# Designing a minibinder against a bacterial transcriptional regulator

The target is a transcriptional regulator from Pseudomonadota, possibly a single domain of the full protein.

Target sequence: MLRLSKKLLFALEAVVDIAHNGGAEPVQSKEITRRQGIPQRYLEQVMQQLVHAEILEGVRGPRGGYRLARERRKITIGDIARVVRAMEKTDDPMADPAGSDLGHKVVRPVWQDIQDELMERLDGITVADLCQRAVEQGIRSEAMTRMDFSI

The site is mostly helical. It runs from the target's Leu102 through Val106, Val110 and Ile114 to Leu122, with charged residues such as Asp113, Glu117 and Arg121 along the way, and takes in the N-terminal segment.

The binder has 67 residues and meets the site with two helices and their connecting loop.

Starting binder: NFKDDLDRFGRRMRDKAERRAIAEGFGPRRVREARRIIQIGVDEGIVSREVLEGPIREAEDAAAARQ

Here is the predicted structure of the unmutated complex.
Amino acid sequence: MLRLSKKLLFALEAVVDIAHNGGAEPVQSKEITRRQGIPQRYLEQVMQQLVHAEILEGVRGPRGGYRLARERRKITIGDIARVVRAMEKTDDPMADPAGSDLGHKVVRPVWQDIQDELMERLDGITVADLCQRAVEQGIRSEAMTRMDFSI
Amino acid sequence: NFKDDLDRFGRRMRDKAERRAIAEGFGPRRVREARRIIQIGVDEGIVSREVLEGPIREAEDAAAARQ
Repeated sequence: MLRLSKKLLFALEAVVDIAHNGGAEPVQSKEITRRQGIPQRYLEQVMQQLVHAEILEGVRGPRGGYRLARERRKITIGDIARVVRAMEKTDDPMADPAGSDLGHKVVRPVWQDIQDELMERLDGITVADLCQRAVEQGIRSEAMTRMDFSI
Repeated sequence: NFKDDLDRFGRRMRDKAERRAIAEGFGPRRVREARRIIQIGVDEGIVSREVLEGPIREAEDAAAARQ
């Protein structure tokens, strides 16, 4: 079942960090932990799953790190949420045979509809939308900051 | 407006619970109970204003600027 959890927020922050701060070079996990304050061991677990889902790709070598595997306009918050939901495999309360007739016939079906509509809305928001907001708020990427300092 | 969208979503979900409870033959007390249970679920974490407000507001503002 989808939850709007701290894990989902960290995954979103990591993907947006890569999209916003990446230029020609991949973004290293250390840079993400430094900028976002996400514990490195936790971040690496999330990043591995994002690579498996083809949202990110890993780049090997001394200049390696992570970059988007798809255009930022083609990655939605919903895509990331599905990866996190799969990582958060817990007992599905919708499969539990316990509960009332009202619960089974009414509450659980409506709860599924809530989940479906939430996912549909999240599928309408892209990583590109989030990056655009960061630019409008004056959040400069480290790639842009390095260029400014080199002048 | 994001705030209005969240309010409409919550109302839609509670109304869905009511319609389904009526269709399944439940009486008025159970219909109100179903609405209350859904309201608690929405309020407690599925659609947390704190989790969604920032990212969704940012995306909606960006989309509106492209118009």

Each candidate mutates the parent, the best binder so far. All structures and outcomes here are computed, not measured.

## Candidate 1: A17L

Q: What does leucine do at position 17 in the binder's first helix?

A: The modelled interface deteriorates. Ala17 rests against the target's Val110, and with leucine the binder has no reliable placement. The gap probably has room only for a small side chain. The parent stays.

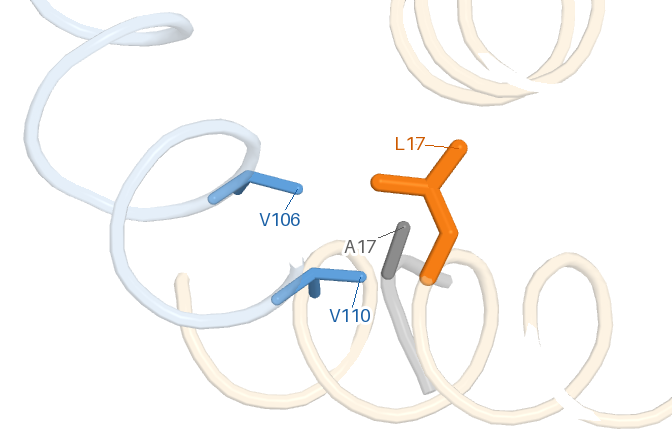
A17L beside target Val106 and Val110, with the old side chain gray, the new one orange and target residues blue. These views use one predicted model apiece and draw its polar contacts as dashes; only those that persist from model to model count as bonds in the text.

## Candidate 2: E53L

Q: How does a glutamate-to-leucine swap in the second helix fare?

A: Predicted affinity is essentially unchanged. The binder shifts position, but neither Glu53 nor Leu53 keeps a lasting contact with the target. The mutation is not kept.

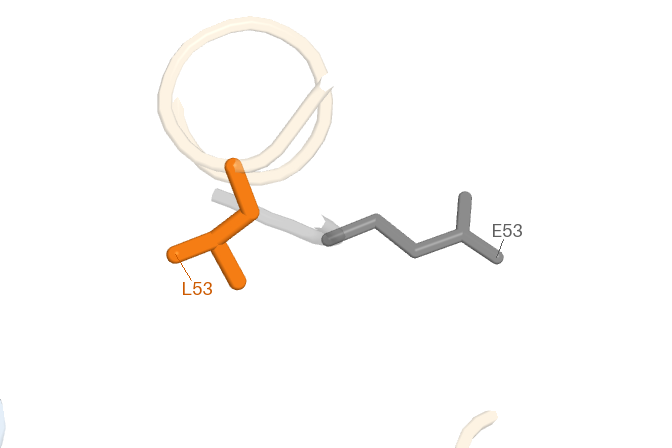
E53L, with no target residue near enough to draw.

## Candidate 3: K16F

Q: What follows when the first helix's Lys16 becomes phenylalanine?

A: The mutation is predicted to destabilize the complex. Lys16 forms a salt bridge with the target's Asp113, whereas the mutant finds no dependable binding mode. An uncharged ring is likely a poor partner for that carboxylate. Lysine stays.

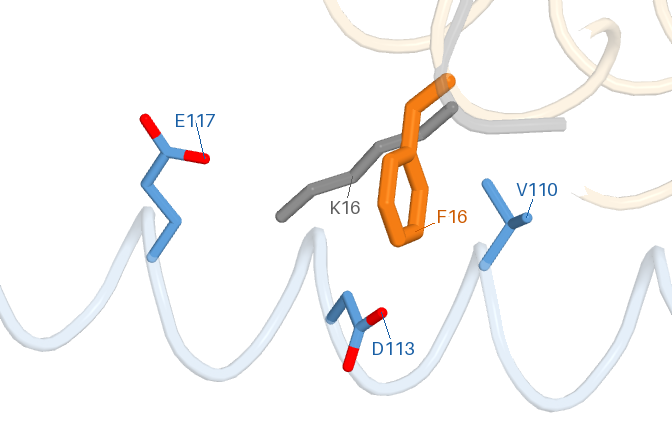
K16F near target Val110, Asp113 and Glu117.

## Candidate 4: M13F, R30E, R49L

Q: How do these mutations, spread over both helices, fare together?

A: The candidate comes out ahead in the prediction and becomes the parent. Met13 lay against the target's Ile114, while the broader Phe13 also covers Val110, Asp113 and Glu117. Glu30 touches target Leu102, as Arg30 did. Leu49 grazes target Leu118, where Arg49 had no stable contact. This comparison alone cannot divide the credit.

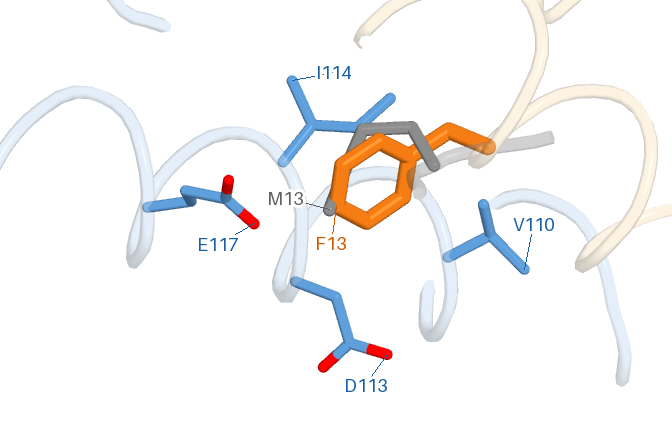
M13F with target Val110, Asp113, Ile114 and Glu117.

## Candidate 5: G41W

Q: What does tryptophan do in place of the second helix's Gly41?

A: This binder is predicted to bind more weakly. Gly41 only brushes the target's Trp111. The new ring reaches Met1, Val107 and Trp111, but the binder moves, suggesting that the bulk pushes it out of a better fit. The parent stands.

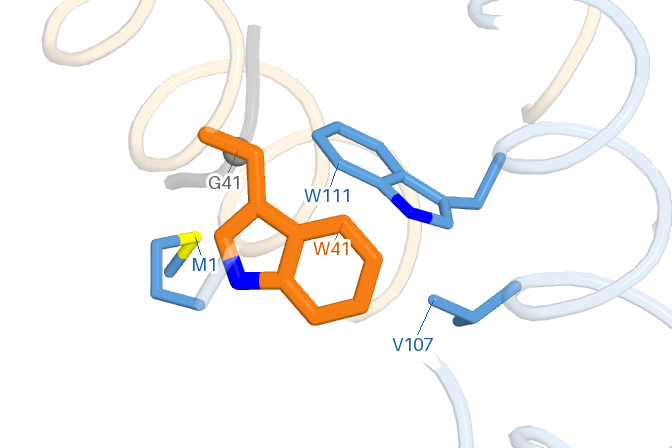
G41W with target Met1, Val107 and Trp111.

## Candidate 6: E24D, I56V, A59W

Q: What comes of shortening two side chains and enlarging another?

A: Predicted affinity decreases. In the first helix, Glu24 lay against the target's Lys105, while the shorter Asp24 only skims Lys105 and Val106. In the second, Val56 lightly meets target Leu130, where Ile56 had no regular partner, and position 59 stays unengaged.

The binder also shifts, bringing its Phe26 onto target Lys105 and its Leu52 onto Leu122. No single mutation can be blamed, and none is kept.

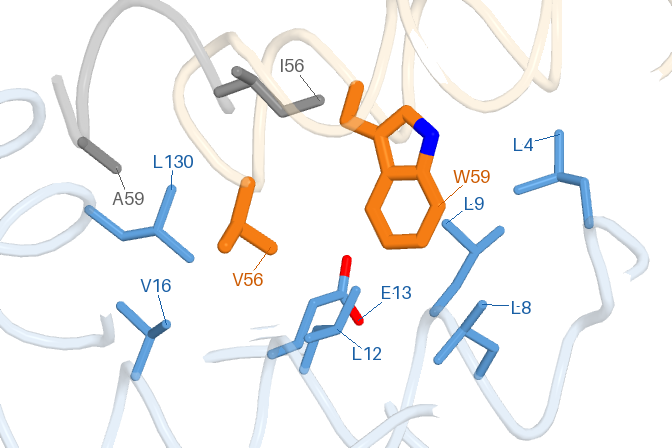
A59W and I56V, with the old binder overlaid on the new pose, near target residues including Leu4, Leu9, Leu12 and Leu130.

## Candidate 7: D61E

Q: What is the effect of a longer acid late in the second helix?

A: The prediction is about level. The pose moves, but neither Asp61 nor Glu61 holds on to the target, and the charge is the same. The parent is retained.

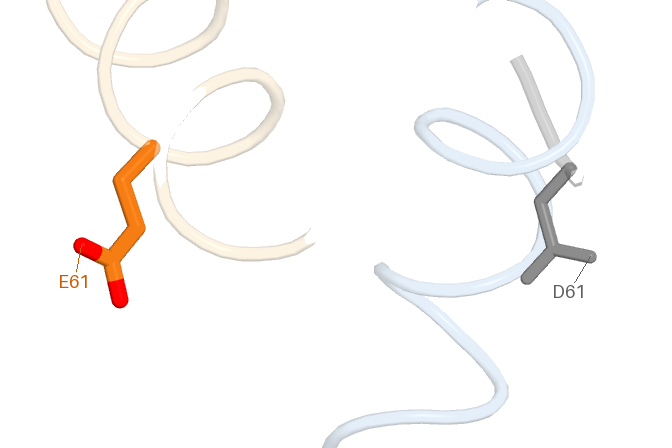
D61E, with the old binder overlaid on the new pose and no target residue in drawing range.

## Candidate 8: E53L

Q: How does this swap fare in a parent carrying M13F, R30E and R49L?

A: The modelled interface improves, giving a new parent. Glu53 had no lasting partner, but Leu53 now nestles against the target's Arg121, Leu122 and Ile125. Elsewhere, binder Asp5 gains a salt bridge with Arg121, Glu24 meets Val106 and Ile38 meets Val107, while Phe13 loses Val110.

Leucine suits this largely nonpolar patch. Since the same swap was neutral earlier, its value seems to depend on the intervening mutations, perhaps Leu49 one turn away.

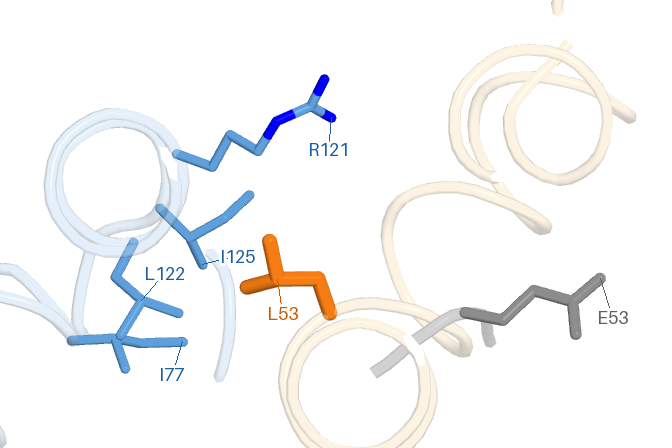
E53L, with the old binder overlaid on the new pose, beside target Ile77, Arg121, Leu122 and Ile125.

## Candidate 9: R12Y, F26G, E30P

Q: What happens when the first helix, the loop and the second helix change together?

A: The candidate falls far behind in the prediction, with no trustworthy pose, and is dropped. Tyr12 cannot reproduce Arg12's salt bridge with the target's Glu117, though it removes a like charge near Arg121. Gly26 gives up the ring that covered target Asp101, Leu102 and Val106. Pro30 may distort the helix beside target Leu102. Any of these could contribute.

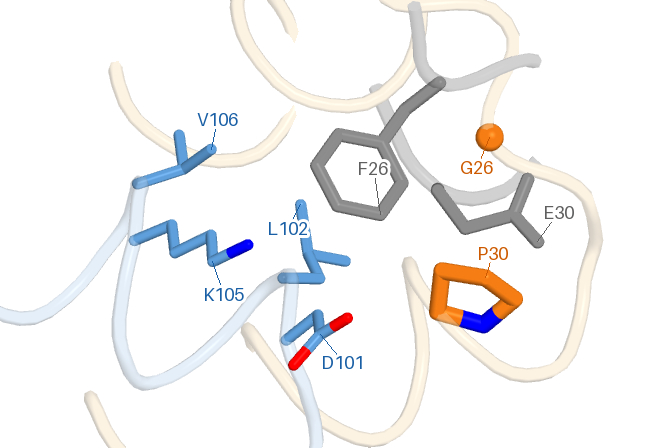
F26G and E30P with target Asp101, Leu102, Lys105 and Val106.

## Candidate 10: F13M

Q: What does restoring methionine at binder position 13 do?

A: Predicted affinity decreases. Phe13 spans the target's Asp113, Ile114 and Glu117, while methionine touches only Ile114. This reversal isolates the ring's contribution, which probably comes from covering more of the target helix. Phe13 stays.

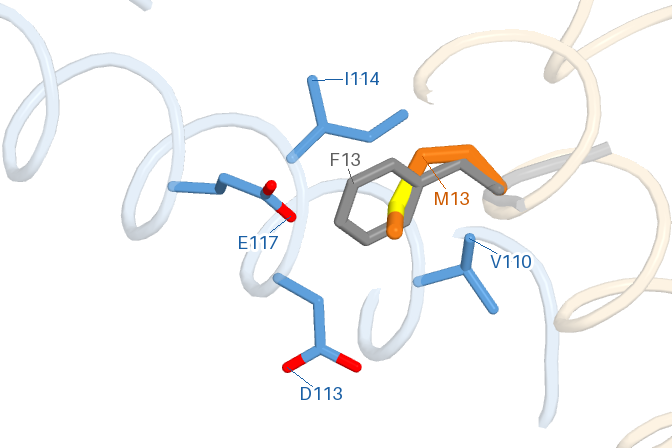
F13M with target Val110, Asp113, Ile114 and Glu117.

## Candidate 11: E30R

Q: And restoring arginine at binder position 30?

A: The reversal is predicted to destabilize the complex, so Glu30 stays. Both side chains lie against the target's Leu102, so the local contacts do not explain the difference. The distant salt bridge from binder Asp5 to target Arg121 is lost, for no evident reason.

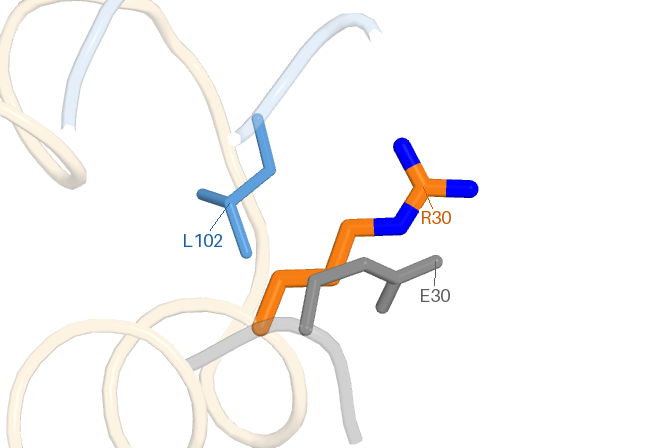
E30R beside target Leu102.

## Candidate 12: F26W

Q: How does a larger ring fare in the binder's loop?

A: Predicted binding holds about steady. Trp26 keeps phenylalanine's contacts with the target's Asp101 and Leu102 but loses Val106, and binder Glu24 leaves target Lys105. Either ring seems acceptable, and Phe26 remains.

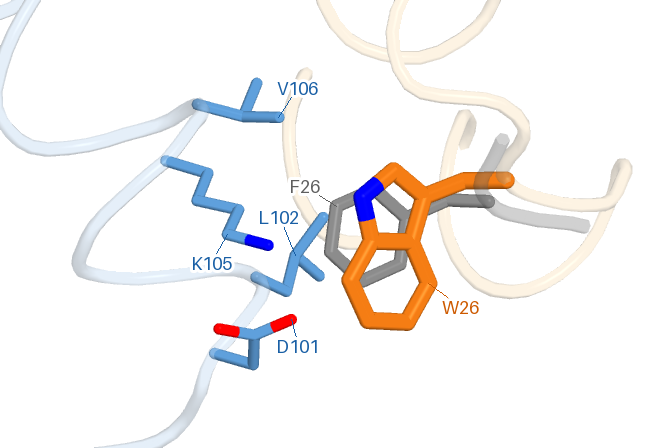
F26W with target Asp101, Leu102, Lys105 and Val106.

## Candidate 13: G41A

Q: What does adding a methyl group at binder position 41 do?

A: The binder is predicted to bind more tightly and becomes the parent. Gly41 brushed the target's Trp111, and Ala41 lightly touches both Trp111 and Ile114. The methyl probably fills a space too small for tryptophan, and alanine also favors a helix more than glycine does.

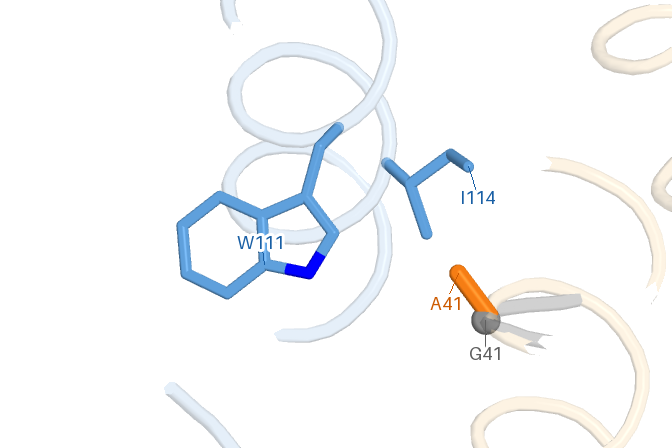
G41A beside target Trp111 and Ile114.

## Candidate 14: F9V, A17K, A41P

Q: How do valine and lysine in the first helix combine with proline in the second?

A: The modelled interface deteriorates sharply, leaving no credible placement, and the parent stays. Val9 is much smaller than the ring that lay on the target's Glu117 and Leu118. Lys17 brings length and charge to the close contact with target Val110. Pro41 may kink the helix facing target Trp111 and Ile114. Their separate effects are unknown.

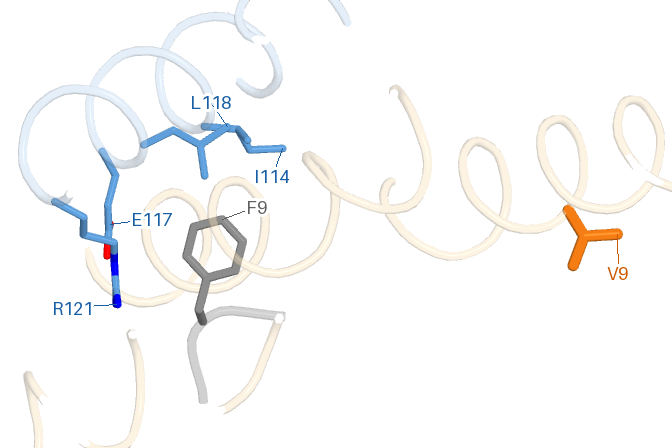
F9V, with the variant overlaid on the earlier pose, near target Ile114, Glu117, Leu118 and Arg121.

## Candidate 15: S48V

Q: What does valine do in place of the second helix's Ser48?

A: Predicted affinity increases, and this becomes the parent. Serine only skimmed the target's Leu2, Arg3 and Leu4. Valine sits firmly against Arg3 and Leu4, and binder Leu52 picks up target Leu12. A nonpolar side chain likely suits Leu4 and the hydrocarbon stem of Arg3 better than a hydroxyl does.

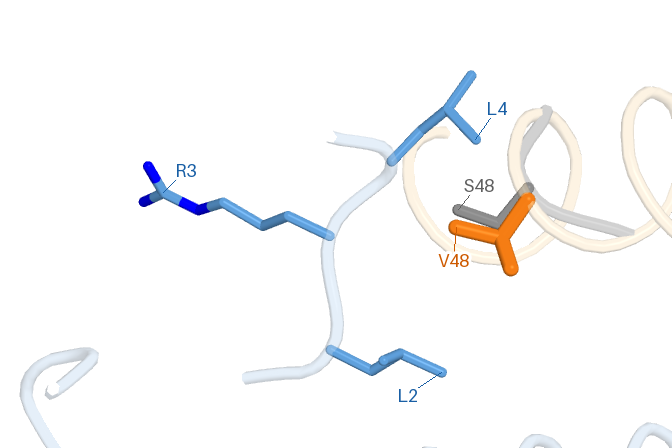
S48V with target Leu2, Arg3 and Leu4.

## Candidate 16: F9M, V48I, A63L

Q: What comes of exchanging these nonpolar side chains for others?

A: The candidate roughly ties with the parent in the prediction and is not adopted. Met9 keeps Phe9's contact with the target's Glu117 but trades Leu118 for Arg121. Ile48 adds target Leu2 to valine's partners, and position 63 stays unengaged. Binder Val42 also gains target Ile114, and Leu49 gains Leu122. Gains and losses may cancel, or each may be small.

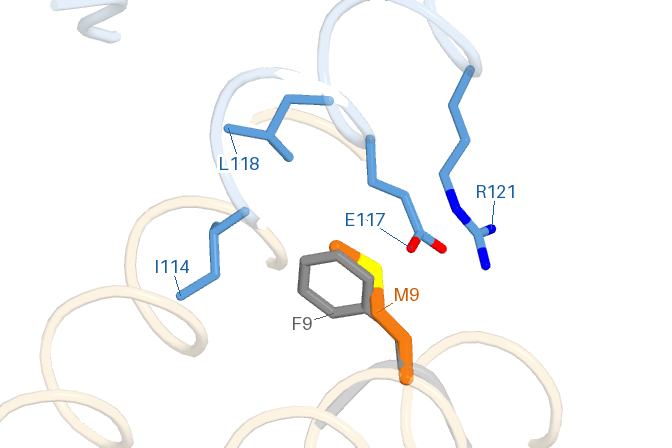
F9M with target Ile114, Glu117, Leu118 and Arg121.

## Candidate 17: R29E

Q: What does reversing the charge at position 29 in the second helix do?

A: Predicted affinity stays much the same. Neither Arg29 nor Glu29 has a persistent target partner, though binder Ala41 settles more closely against target Trp111. The parent is kept.

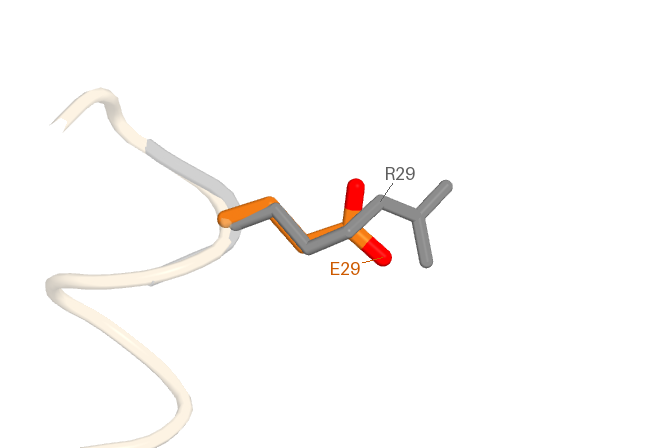
R29E, with no target residue close enough to show.

## What this target wants from a binder

The best design is candidate 15, carrying M13F, R30E, G41A, S48V, R49L and E53L. It comes out far ahead of the start in the prediction, with a confidently modelled interface.

Final binder: NFKDDLDRFGRRFRDKAERRAIAEGFGPREVREARRIIQIAVDEGIVVLEVLLGPIREAEDAAAARQ

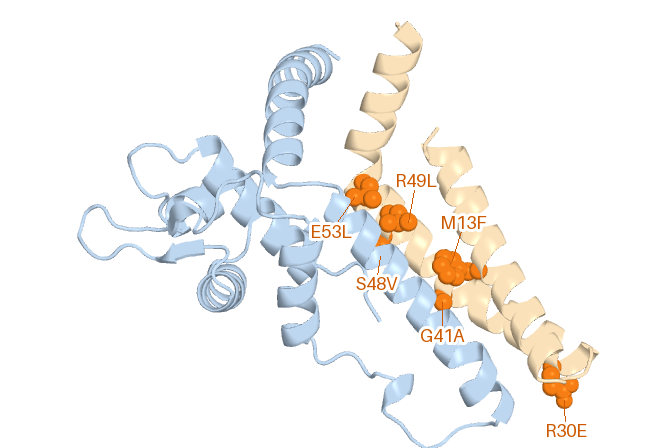
The final complex, with the target pale blue, the binder pale orange and side chains that differ from the start as orange spheres.

On the binder's first helix, the predictions favor phenylalanine at 13 over the target's Ile114, alanine at 17 against Val110, and lysine at 16 paired with Asp113. Binder Asp5 and Arg12 add salt bridges to target Arg121 and Glu117. In the loop, either phenylalanine or tryptophan at 26 serves to cover target Leu102.

On the second helix, they favor glutamate over arginine at 30, alanine at 41 near the target's Trp111, and a branched nonpolar residue at 48 against Arg3 and Leu4. Leucine at 53 is favored against target Arg121, Leu122 and Ile125, though only in the later background. Binder Ile38, Leu49, Leu52 and Ile56 extend this nonpolar face, but their individual contributions are untested.

The predictions argue against bulk at binder positions 17 and 41, and against trading Lys16 for a ring. Helical prolines look risky, although they appear only alongside other mutations. Swaps that stay out of contact with the target, as at 29 and 61, bring no predicted gain.